A lone tyrosine sits among the arginines, leucines and acidic residues of the binding site on this target, a 4'-phosphopantetheinyl transferase domain-containing protein from Cellulosimicrobium.

Target sequence: MSGVLDVEAWYVDTTVPVLGSDTLLGAAERARSRRFAVAADASRYVHAHVAARAILARRAGLAPADVRWEVGPHGKPGPVVGQRWNLSRSGGHALVALAGDDVGVDVQVRDPRVDVARVAARYLGPAARTAGATDDWRRLARLEACAKAVGGRLLDVLGLDVAAPGLVRADDGAWRGQEWWVSDVPAPDGAVAACATPGARPHVCRVRAWPGEQRDRPVRVPRPVAAGEEAR

Starting design, a helical minibinder of 85 residues: MSEMDKRKKAAKKTKKELMELKKKGVPITQEVVAKTIVKHVAKAFGSDDVEEVKKLQTPESLEGIVTAVKEDDRSELDKRIAALL

This is the structural model for those sequences.
């Protein structure tokens, strides 16, 4: 296990509102929360960010309102007092990943307004499509996690072969020579999730339910809200 | 340049232009999104491919992009633009 990176992931059910949350957020987060057209979407955003701040604050010995990060060129929040982390939200779900190295995490509710089969056909290659029954949403989540792991964009990693978890290498394009370790992360029905870390070092991603009052027991991921709840 | 590389380039240019228009205060509407996609498809592939792309532009798919731009959801924006190219 010494050669294996531990990724600590927290699952947050964002369908339950969080009280008193505005005072815990930074100005940029509060401003973004006001841009949602639907109150439920704003509430899920606030819940996910309050949870992320609480998780990071506990790790760093800070008050949640004192958590600070710089934002990378493509929007990825940087480390908090050296703690590497990543947040993903989709529908009523959020994941917060913490690791000793850069990390990307992606949770994705299956959204029928996105033609994922078309994305797969154009960007994932014929071998990936014919490798047996494959979940195009799962492969897209793996790509998103890879992009986030390096602070990049999905558009820069399209074409990367993520047909299977494990070691992934970019053979051409902007990321030529870059490697990732990719894992599938348990997710509620109706969603998929993935975790990626840069480099060939394997990782183990352990998921727990936030707020974790039940000690460090393995987490049963809650069943998802209905598909389409995130119509935005 | 491969077809995939042309699509990735068109998608990146579309995203860049939409984000620049937002920064300038231009309202991002379905019409603005549709025209921006067509513009960059035409540049990358030529006019014949424009008609096929227009057939894929439903109100629902365009509204997804409008929302992603307004909410500054960069990952969602990438995914939705790629799906239309």
């Amino acid at each position: 296990m010494s050669g294996v990176l531990d990724v600590e992931a927290w699952y947050v059910d964002t369908t339950v509102p969080v009280l008193g949350s505005d005072t815990l957020l930074g100005a940029a987060e509060r401003a973004r929360s006001r841009r949602f057209a639907v109150a439920a979407d704003a509430s899920r955003y606030v819940h996910a960010h309050v949870a992320a701040r609480a998780i990071l604050a506990r790790r760093a010995g800070l008050a949640p309102a004192d958590v600070r990060w710089e934002v990378g060129p493509h929007g990825k929040p940087g480390p908090v007092v050296g703690q590497r982390w990543n947040l993903s939200r989709s529908g009523g779900h959020a994941l917060v990943a913490l690791a000793g190295d850069d990390v990307g995490v992606d949770v994705q509710v299956r959204d029928p307004r996105v033609d994922v089969a078309r994305v797969a056909a154009r960007y994932l290659g014929p071998a990936a499509r014919t490798a047996g029954a494959t979940d195009d949403w799962r492969r897209l989540a793996r790509l998103e996690a890879c992009a986030k792991a390096v602070g990049g964009r999905l558009l820069d990693v399209l074409g990367l072969d993520v047909a299977a978890p494990g070691l992934v290498r970019a053979d051409d394009g902007a990321w030529r020579g870059q490697e990732w370790w990719v894992s599938d992360v348990p997710a509620p029905d109706g969603a998929v999730a993935a975790c990626a870390t840069p480099g060939a070092r394997p990782h183990v991603c352990r998921v727990r339910a936030w707020p974790g009052e039940q000690r460090d027991r393995p987490v049963r991921v809650p069943r998802p809200v209905a598909a389409g709840e995130e119509a935005r | 340049m491969s077809e995939m590389d042309k699509r990735k380039k068109a998608a990146k240019k579309t995203k860049k232009e939409l984000m620049e228009l937002k920064k300038k205060g231009v309202p991002i509407t379905q019409e603005v999104v549709a025209k921006t996609i067509v513009k960059h498809v035409a540049k990358a592939f030529g006019s014949d491919d424009v008609e096929e792309v227009k057939k894929l532009q439903t109100p629902e798919s365009l509204e997804g992009i409008v929302t992603a731009v307004k909410e500054d959801d960069r990952s969602e924006l990438d995914k939705r633009i790629a799906a239309l190219l």

Every structure and every effect on binding described here comes from computation, not from experiment. Each trial mutates the parent, meaning the best design so far. Mutated residues always belong to the binder, and the partners they touch belong to the target.

Problem 1. Leu56 rests against the target's Arg118, which Leu84 only grazes, while Glu71 lies against Phe36 and makes a backbone hydrogen bond to Arg32. What follows from mutating leucine 56 to glutamate, glutamate 71 to proline and leucine 84 to phenylalanine?

Solution. The variant ranks far worse and cannot be placed reliably on the target. Proline may distort the binder's fourth helix, but any of the mutations could be responsible.

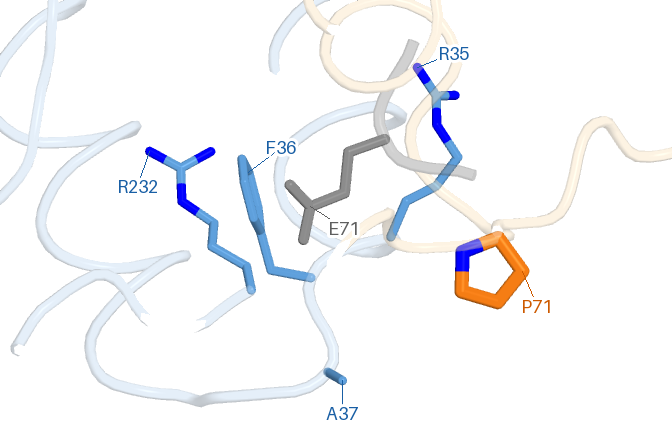
Glutamate 71 to proline, overlaid on the parent's pose, with the old side chain gray, the new one orange and target residues including Arg35, Phe36 and Ala37 blue. Throughout, dashed lines are the polar contacts of just the one model drawn; the text follows the consensus of the predictions, so the two can differ.

Problem 2. Arg7 touches Arg122 and Tyr123. In the binder's fifth helix, Asp78 hydrogen-bonds to the backbone of Leu154 and Leu155, and Lys79 to Gln108. How does a design fare with arginine 7 to glutamate, aspartate 78 to proline and lysine 79 to glutamine?

Solution. The combination is predicted to be highly damaging, and no dependable pose emerges. Proline inside a helix is a plausible cause, as is the removal of polar anchors.

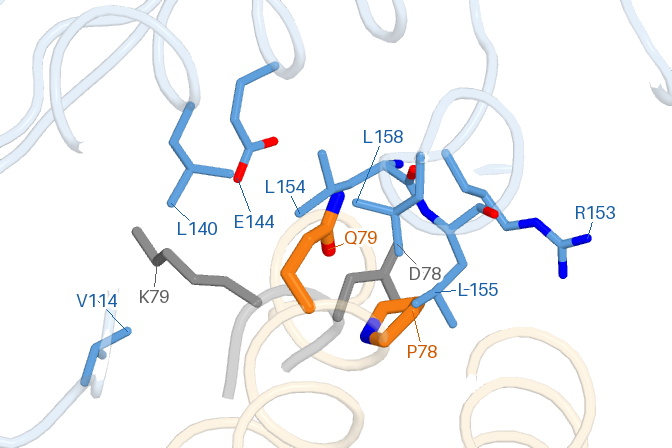
Lysine 79 to glutamine and aspartate 78 to proline, on the parent's pose, with target Val114, Glu144, Leu154 and Leu155.

Problem 3. Met4 lies against Tyr123 and Gly159, Asp78 holds the target's Leu154 and Leu155, and Leu85 makes a backbone hydrogen bond to Arg122. What about methionine 4 to leucine, aspartate 78 to asparagine and leucine 85 to isoleucine?

Solution. This trial comes out far behind in the prediction. Its placement is uncertain, so contacts cannot explain why such conservative mutations cost so much.

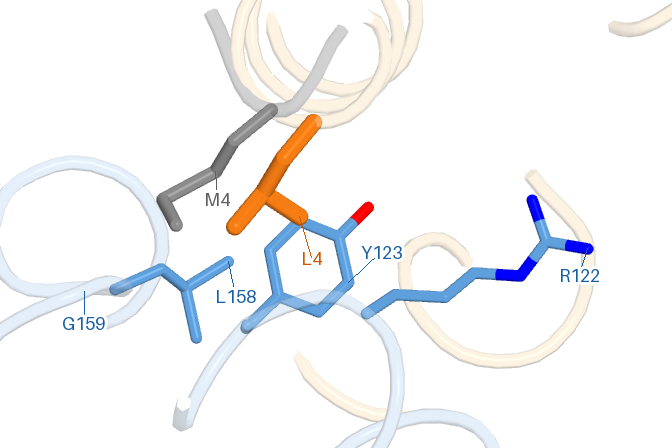
Methionine 4 to leucine, on the parent's pose, near target Tyr123, Leu158 and Gly159.

Problem 4. Arg7 sits close to the like charge of Arg122. In a binder loop, Asp72 brushes Arg32 and Arg35, and Asp73 brushes Arg32. What comes of arginine 7 to glutamine, aspartate 72 to glutamine and aspartate 73 to asparagine?

Solution. The modelled interface deteriorates sharply, leaving no trustworthy pose. The loop's acids may attract the target's arginines from a distance, or the packing of Arg7 may outweigh its repulsion.

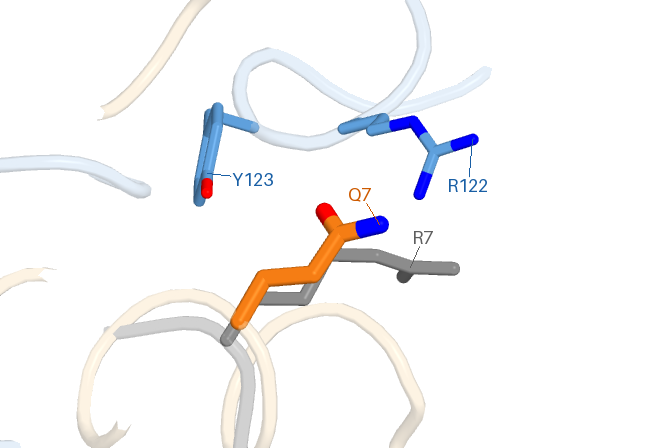
Arginine 7 to glutamine, on the parent's pose, beside target Arg122 and Tyr123.

Problem 5. Ala11 touches Leu155, Lys79 reaches past Val114 and Leu140 to Gln108, and Arg80 forms a salt bridge with Asp111. What is the effect of alanine 11 to methionine, lysine 79 to tyrosine and arginine 80 to glutamate?

Solution. Together they are predicted to be very harmful, and the binder finds no settled position. Crowding by the larger side chains and repulsion from the target's Asp111 are both possible.

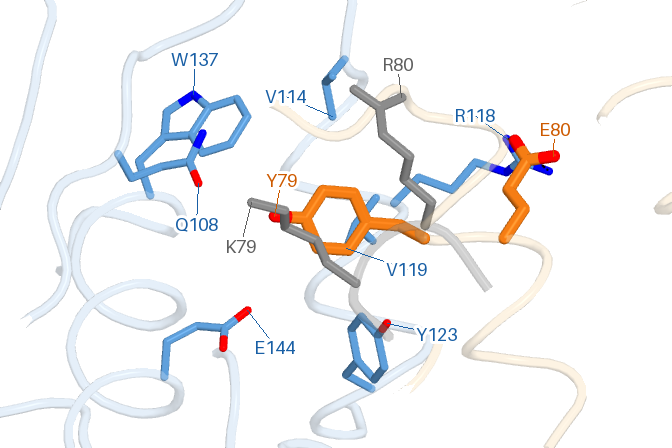
Lysine 79 to tyrosine and arginine 80 to glutamate, with target Gln108, Val114, Trp137 and Glu144.

Problem 6. Lys12 pairs with Asp156, Lys79 bonds to Gln108, and Ala83 makes a backbone hydrogen bond to Arg118. Where do lysine 12 to phenylalanine, lysine 79 to glutamine and alanine 83 to histidine leave the design?

Solution. It ranks far worse, with no reliable arrangement to inspect. Removing lysines that have polar partners may contribute, but so may the histidine's bulk.

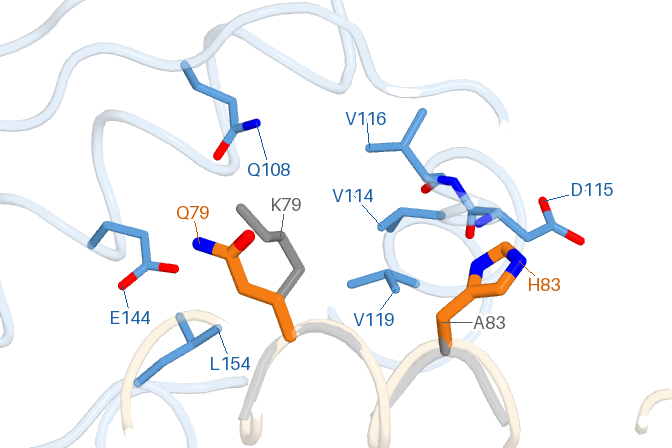
Lysine 79 to glutamine and alanine 83 to histidine, on the parent's pose, near target Gln108, Val114 and Val119.

Problem 7. Ser75, early in the fifth helix, hydrogen-bonds to Glu144. What does serine 75 to aspartate do alone?

Solution. This mutation is predicted to be severely damaging, and the pose becomes uncertain. A hydroxyl can donate a hydrogen bond to glutamate, whereas aspartate probably loses that bond and repels its partner.

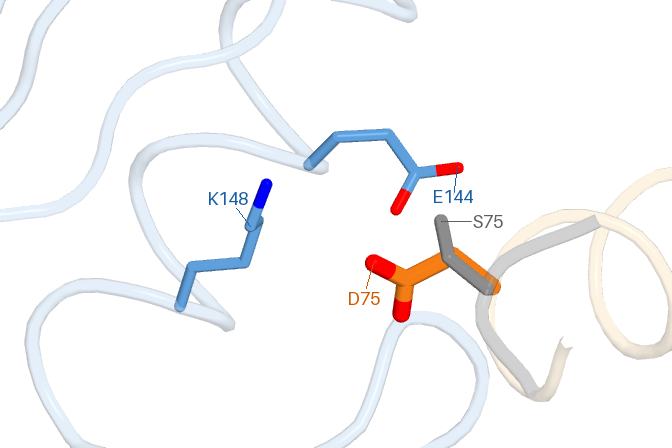
Serine 75 to aspartate, on the parent's pose, with target Glu144 and Lys148.

Problem 8. Arg80 bridges to Asp111 and touches Val114, while lying near the positive charge of Arg113. How does arginine 80 to phenylalanine compare?

Solution. It is predicted to be advantageous, and the variant becomes the parent. Phe80 lies against the target's Arg113 and Val114. Elsewhere, binder Lys79 gains packing against Gln108, while binder Lys8 and Ala82 ease away from Tyr123. A neutral ring can cover an arginine without repelling it, which apparently outweighs the lost salt bridge.

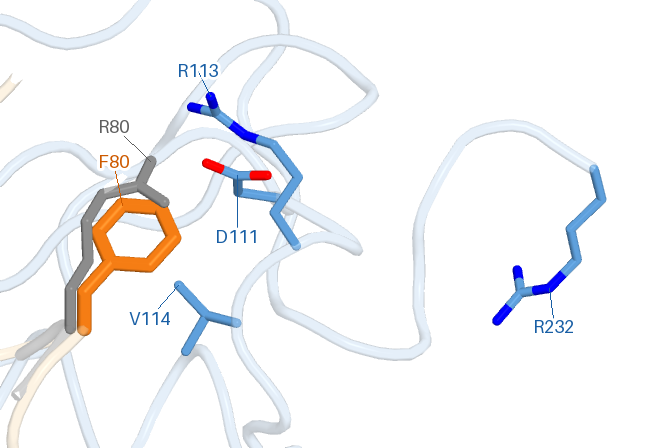
Arginine 80 to phenylalanine, beside target Asp111, Arg113 and Val114.

Problem 9. Glu71 rests on Phe36 and bonds through backbone to Arg32, with the like charge of Asp41 nearby. What happens with glutamate 71 to arginine?

Solution. The design falls far behind its new parent in the prediction. Arg71 keeps the backbone bond and forms a salt bridge with Asp41, but it leaves Phe36, and binder Glu60 loses contact with target Arg113. The lost packing may matter more than the new charge pair.

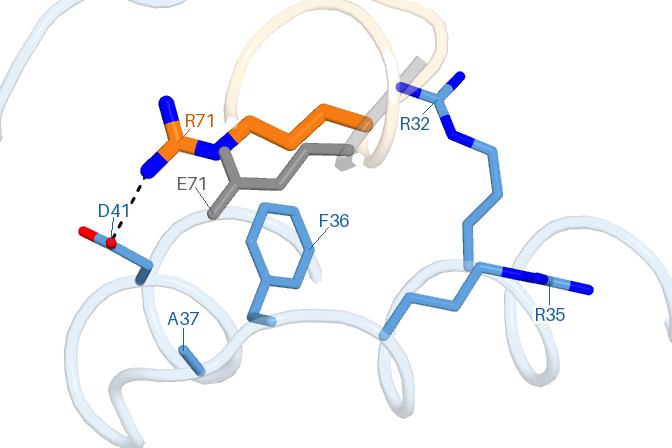
Glutamate 71 to arginine, among target Arg32, Phe36 and Asp41.

Problem 10. Lys79 hydrogen-bonds to Gln108 and runs alongside Val114 and Leu140. What results from lysine 79 to glutamate?

Solution. The modelled interface deteriorates greatly, with no credible pose. Glutamine and tyrosine here also belong to poorly ranked variants, but this trial isolates the position. Lysine's long, slender chain and positive tip probably both suit a spot near the target's Glu144.

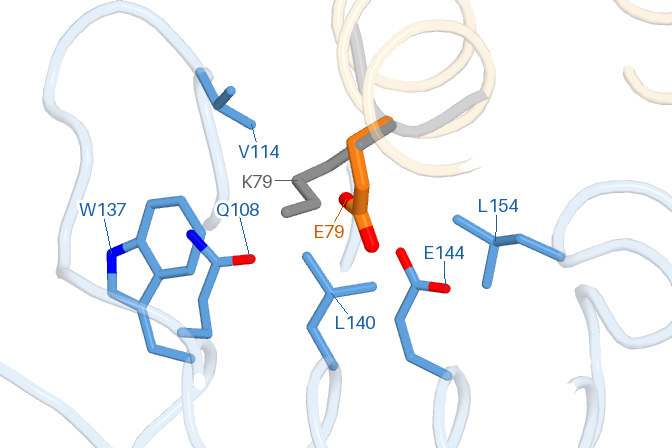
Lysine 79 to glutamate, on the parent's pose, with target Gln108, Val114, Leu140 and Glu144.

Problem 11. Arg7 leans on Arg122 and Tyr123, Ser75 bonds to Glu144, and Leu77 has no consistent partner. How do arginine 7 to glutamine, serine 75 to proline and leucine 77 to tryptophan fare?

Solution. The set is predicted to be very harmful, and the binder's position is unresolved. Proline cannot replace serine's hydrogen bond, although this trial cannot apportion the blame.

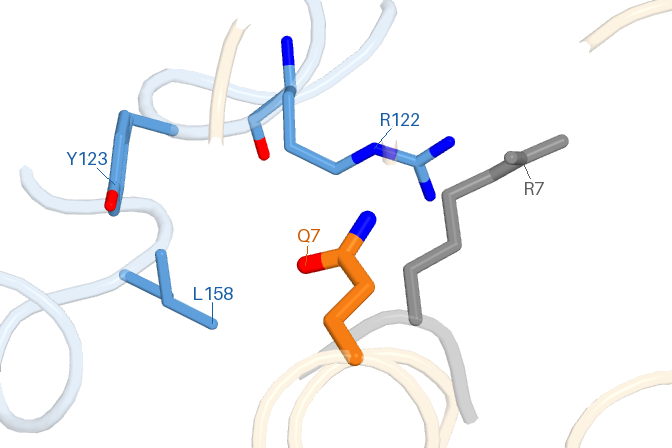
Arginine 7 to glutamine, with target Arg122, Tyr123 and Leu158.

Problem 12. Phe80 covers Arg113 and Val114. What does phenylalanine 80 to glutamate bring?

Solution. The variant ranks far worse and lacks a dependable pose. Glutamate could in principle pair with the target's Arg113, but it likely sacrifices the ring's packing and meets repulsion from Asp111.

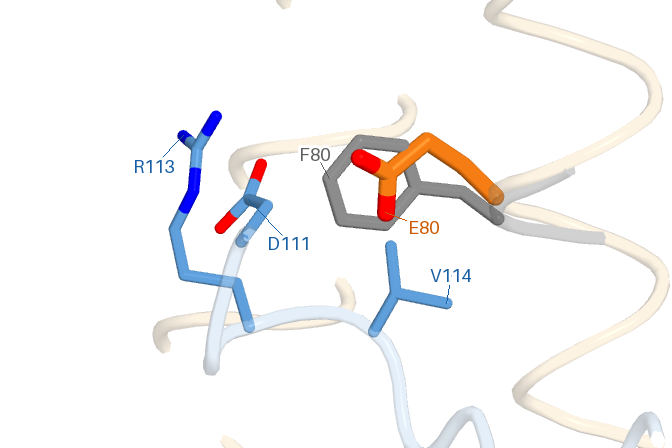
Phenylalanine 80 to glutamate, on the parent's pose, near target Asp111, Arg113 and Val114.

Problem 13. The parent's Ser75 offers its hydroxyl to Glu144. What is the effect of serine 75 to proline by itself?

Solution. It comes out far behind in the prediction. The binder shifts, and Pro75 makes no lasting contact. Binder Lys12 loses its packing against Asp156, and binder Asp78 its bond to the Leu154 backbone. Neither proline nor aspartate can donate to Glu144, which suggests that this hydrogen bond matters.

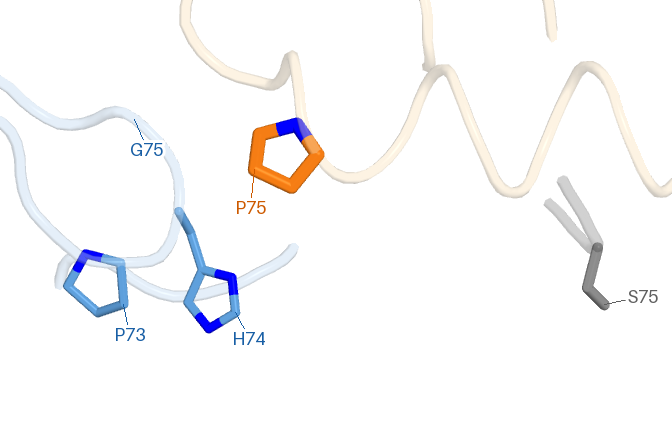
Serine 75 to proline, with the parent laid onto the new pose, near target Pro73, His74 and Gly75.

Problem 14. Lys12, in the first helix, touches Leu155 and forms a salt bridge with Asp156, close to the positive Arg153. How does lysine 12 to glutamate rank?

Solution. It ranks worse, though less drastically than the earlier losses. Glu12 bridges to Arg153 but gives up Leu155 and Asp156, so the exchange of partners seems to leave the lost packing unpaid.

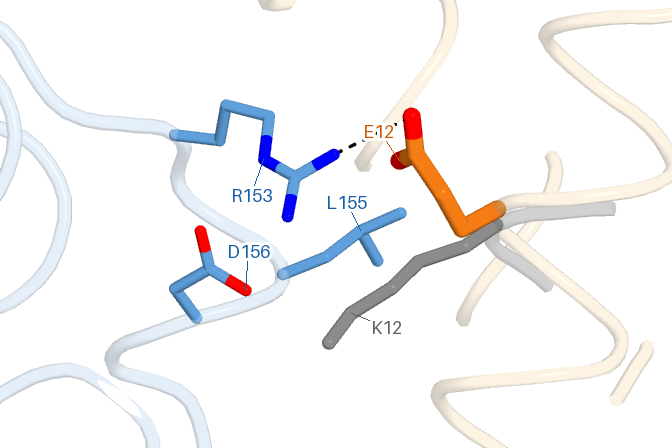
Lysine 12 to glutamate, with target Arg153, Leu155 and Asp156.

Problem 15. Lys8 touches Leu158 and bonds to its backbone, Phe80 lies on Arg113 and Val114, and Ala83 has a backbone bond to Arg118. What follows from lysine 8 to isoleucine, phenylalanine 80 to glutamate and alanine 83 to glutamine?

Solution. These mutations are predicted to be highly damaging, and no clear pose remains. Glutamate at position 80 does comparable harm alone, so little can be concluded about its companions.

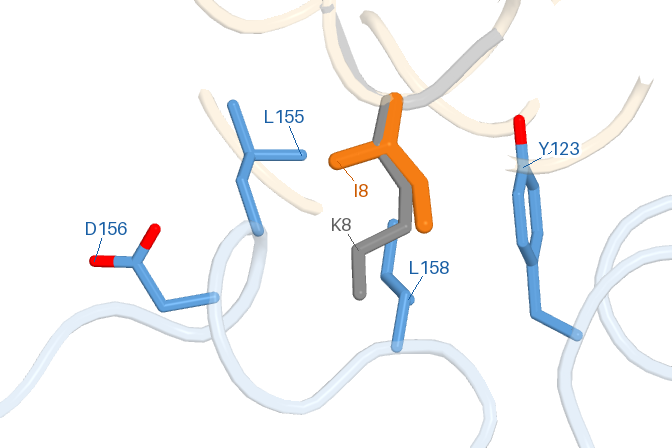
Lysine 8 to isoleucine, on the parent's pose, near target Tyr123, Leu155 and Leu158.

Problem 16. Leu56 rests against Arg118, Ala82 just reaches Val119, Tyr123, Leu155 and Leu158, and Leu85 now grazes Tyr123. What comes of leucine 56 to histidine, alanine 82 to leucine and leucine 85 to isoleucine?

Solution. The modelled interface improves, and this variant becomes the parent. Leu82 nestles against Tyr123, Leu155 and Leu158, His56 adds a hydrogen bond to Arg118, and Ile85 makes a backbone bond to Arg122. Binder Glu52 gains salt bridges to both arginines, and binder Leu84 a backbone bond to Arg118, while binder Lys12 and Asp78 lose some contacts. Filling a hydrophobic hollow and giving the arginines polar partners may both help, but no mutation can be credited alone.

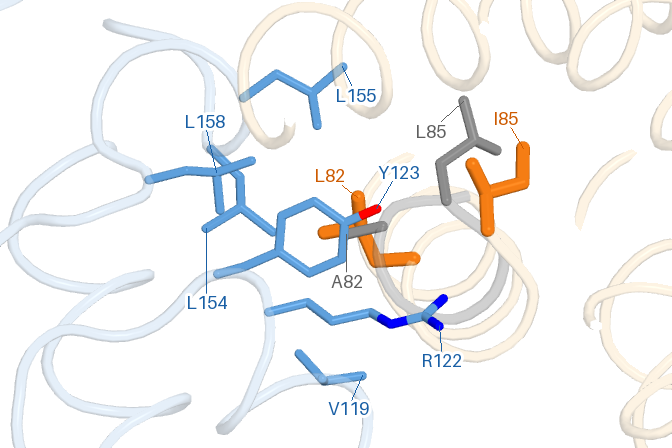
Alanine 82 to leucine and leucine 85 to isoleucine, with target Arg122, Tyr123, Leu155 and Leu158.

Problem 17. Lys23 has no regular partner, Lys70 skims Arg35, and Glu71 contacts Arg32, Phe36 and Asp41. What happens with lysine 23 to glutamate, lysine 70 to leucine and glutamate 71 to asparagine?

Solution. The mutations are predicted to be tolerated, ranking about level with the parent, which is kept. Glu23 stays unengaged and Leu70 meets Ala37. Asn71 retains Arg32 and Phe36 while hydrogen-bonding to Asp41 and the Ala37 backbone. Keeping Phe36 may distinguish asparagine from arginine here, though the added contacts bring no evident gain.

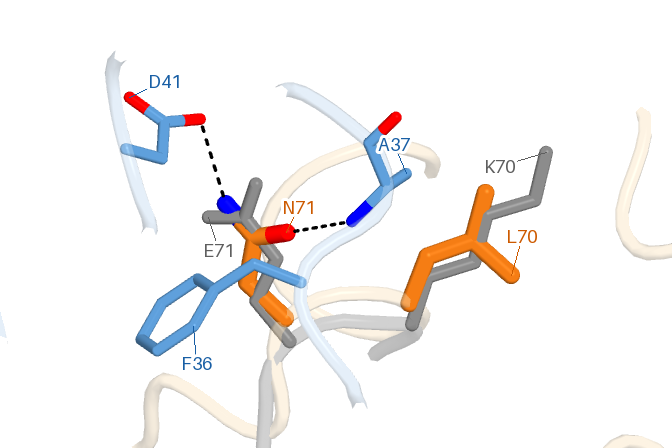
Glutamate 71 to asparagine and lysine 70 to leucine, beside target Phe36, Ala37 and Asp41.

The best design overall comes from trial 16 and ranks far better than the start, with a confidently predicted interface. It carries leucine 56 to histidine, arginine 80 to phenylalanine, alanine 82 to leucine and leucine 85 to isoleucine.

Final sequence: MSEMDKRKKAAKKTKKELMELKKKGVPITQEVVAKTIVKHVAKAFGSDDVEEVKKHQTPESLEGIVTAVKEDDRSELDKFILALI

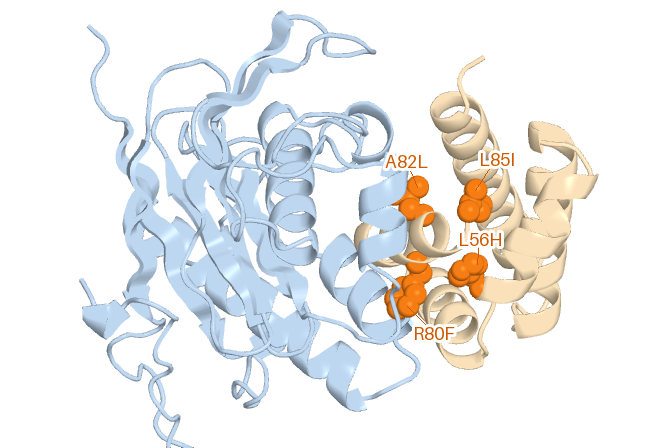
The whole final complex, with the target pale blue, the binder pale orange and the side chains that differ from the start as orange spheres.

The predictions favor a binder whose fifth helix combines specific polar anchors with hydrophobic packing. Single mutations support serine at 75 for the target's Glu144, lysine at 79 for its Gln108, and phenylalanine at 80 against its Arg113 and Val114. Supported only as a group are leucine at 82 against target Tyr123, Leu155 and Leu158, histidine at 56 beside Arg118, and isoleucine at 85 near Arg122. At the edges, the predictions prefer lysine at 12 for target Leu155 and Asp156, and a residue at 71 that stays against Phe36.

They disfavor acids at binder positions 12, 75, 79 and 80, proline at 75, and any trade like those tried at 12 and 71 that gains a salt bridge by giving up packing.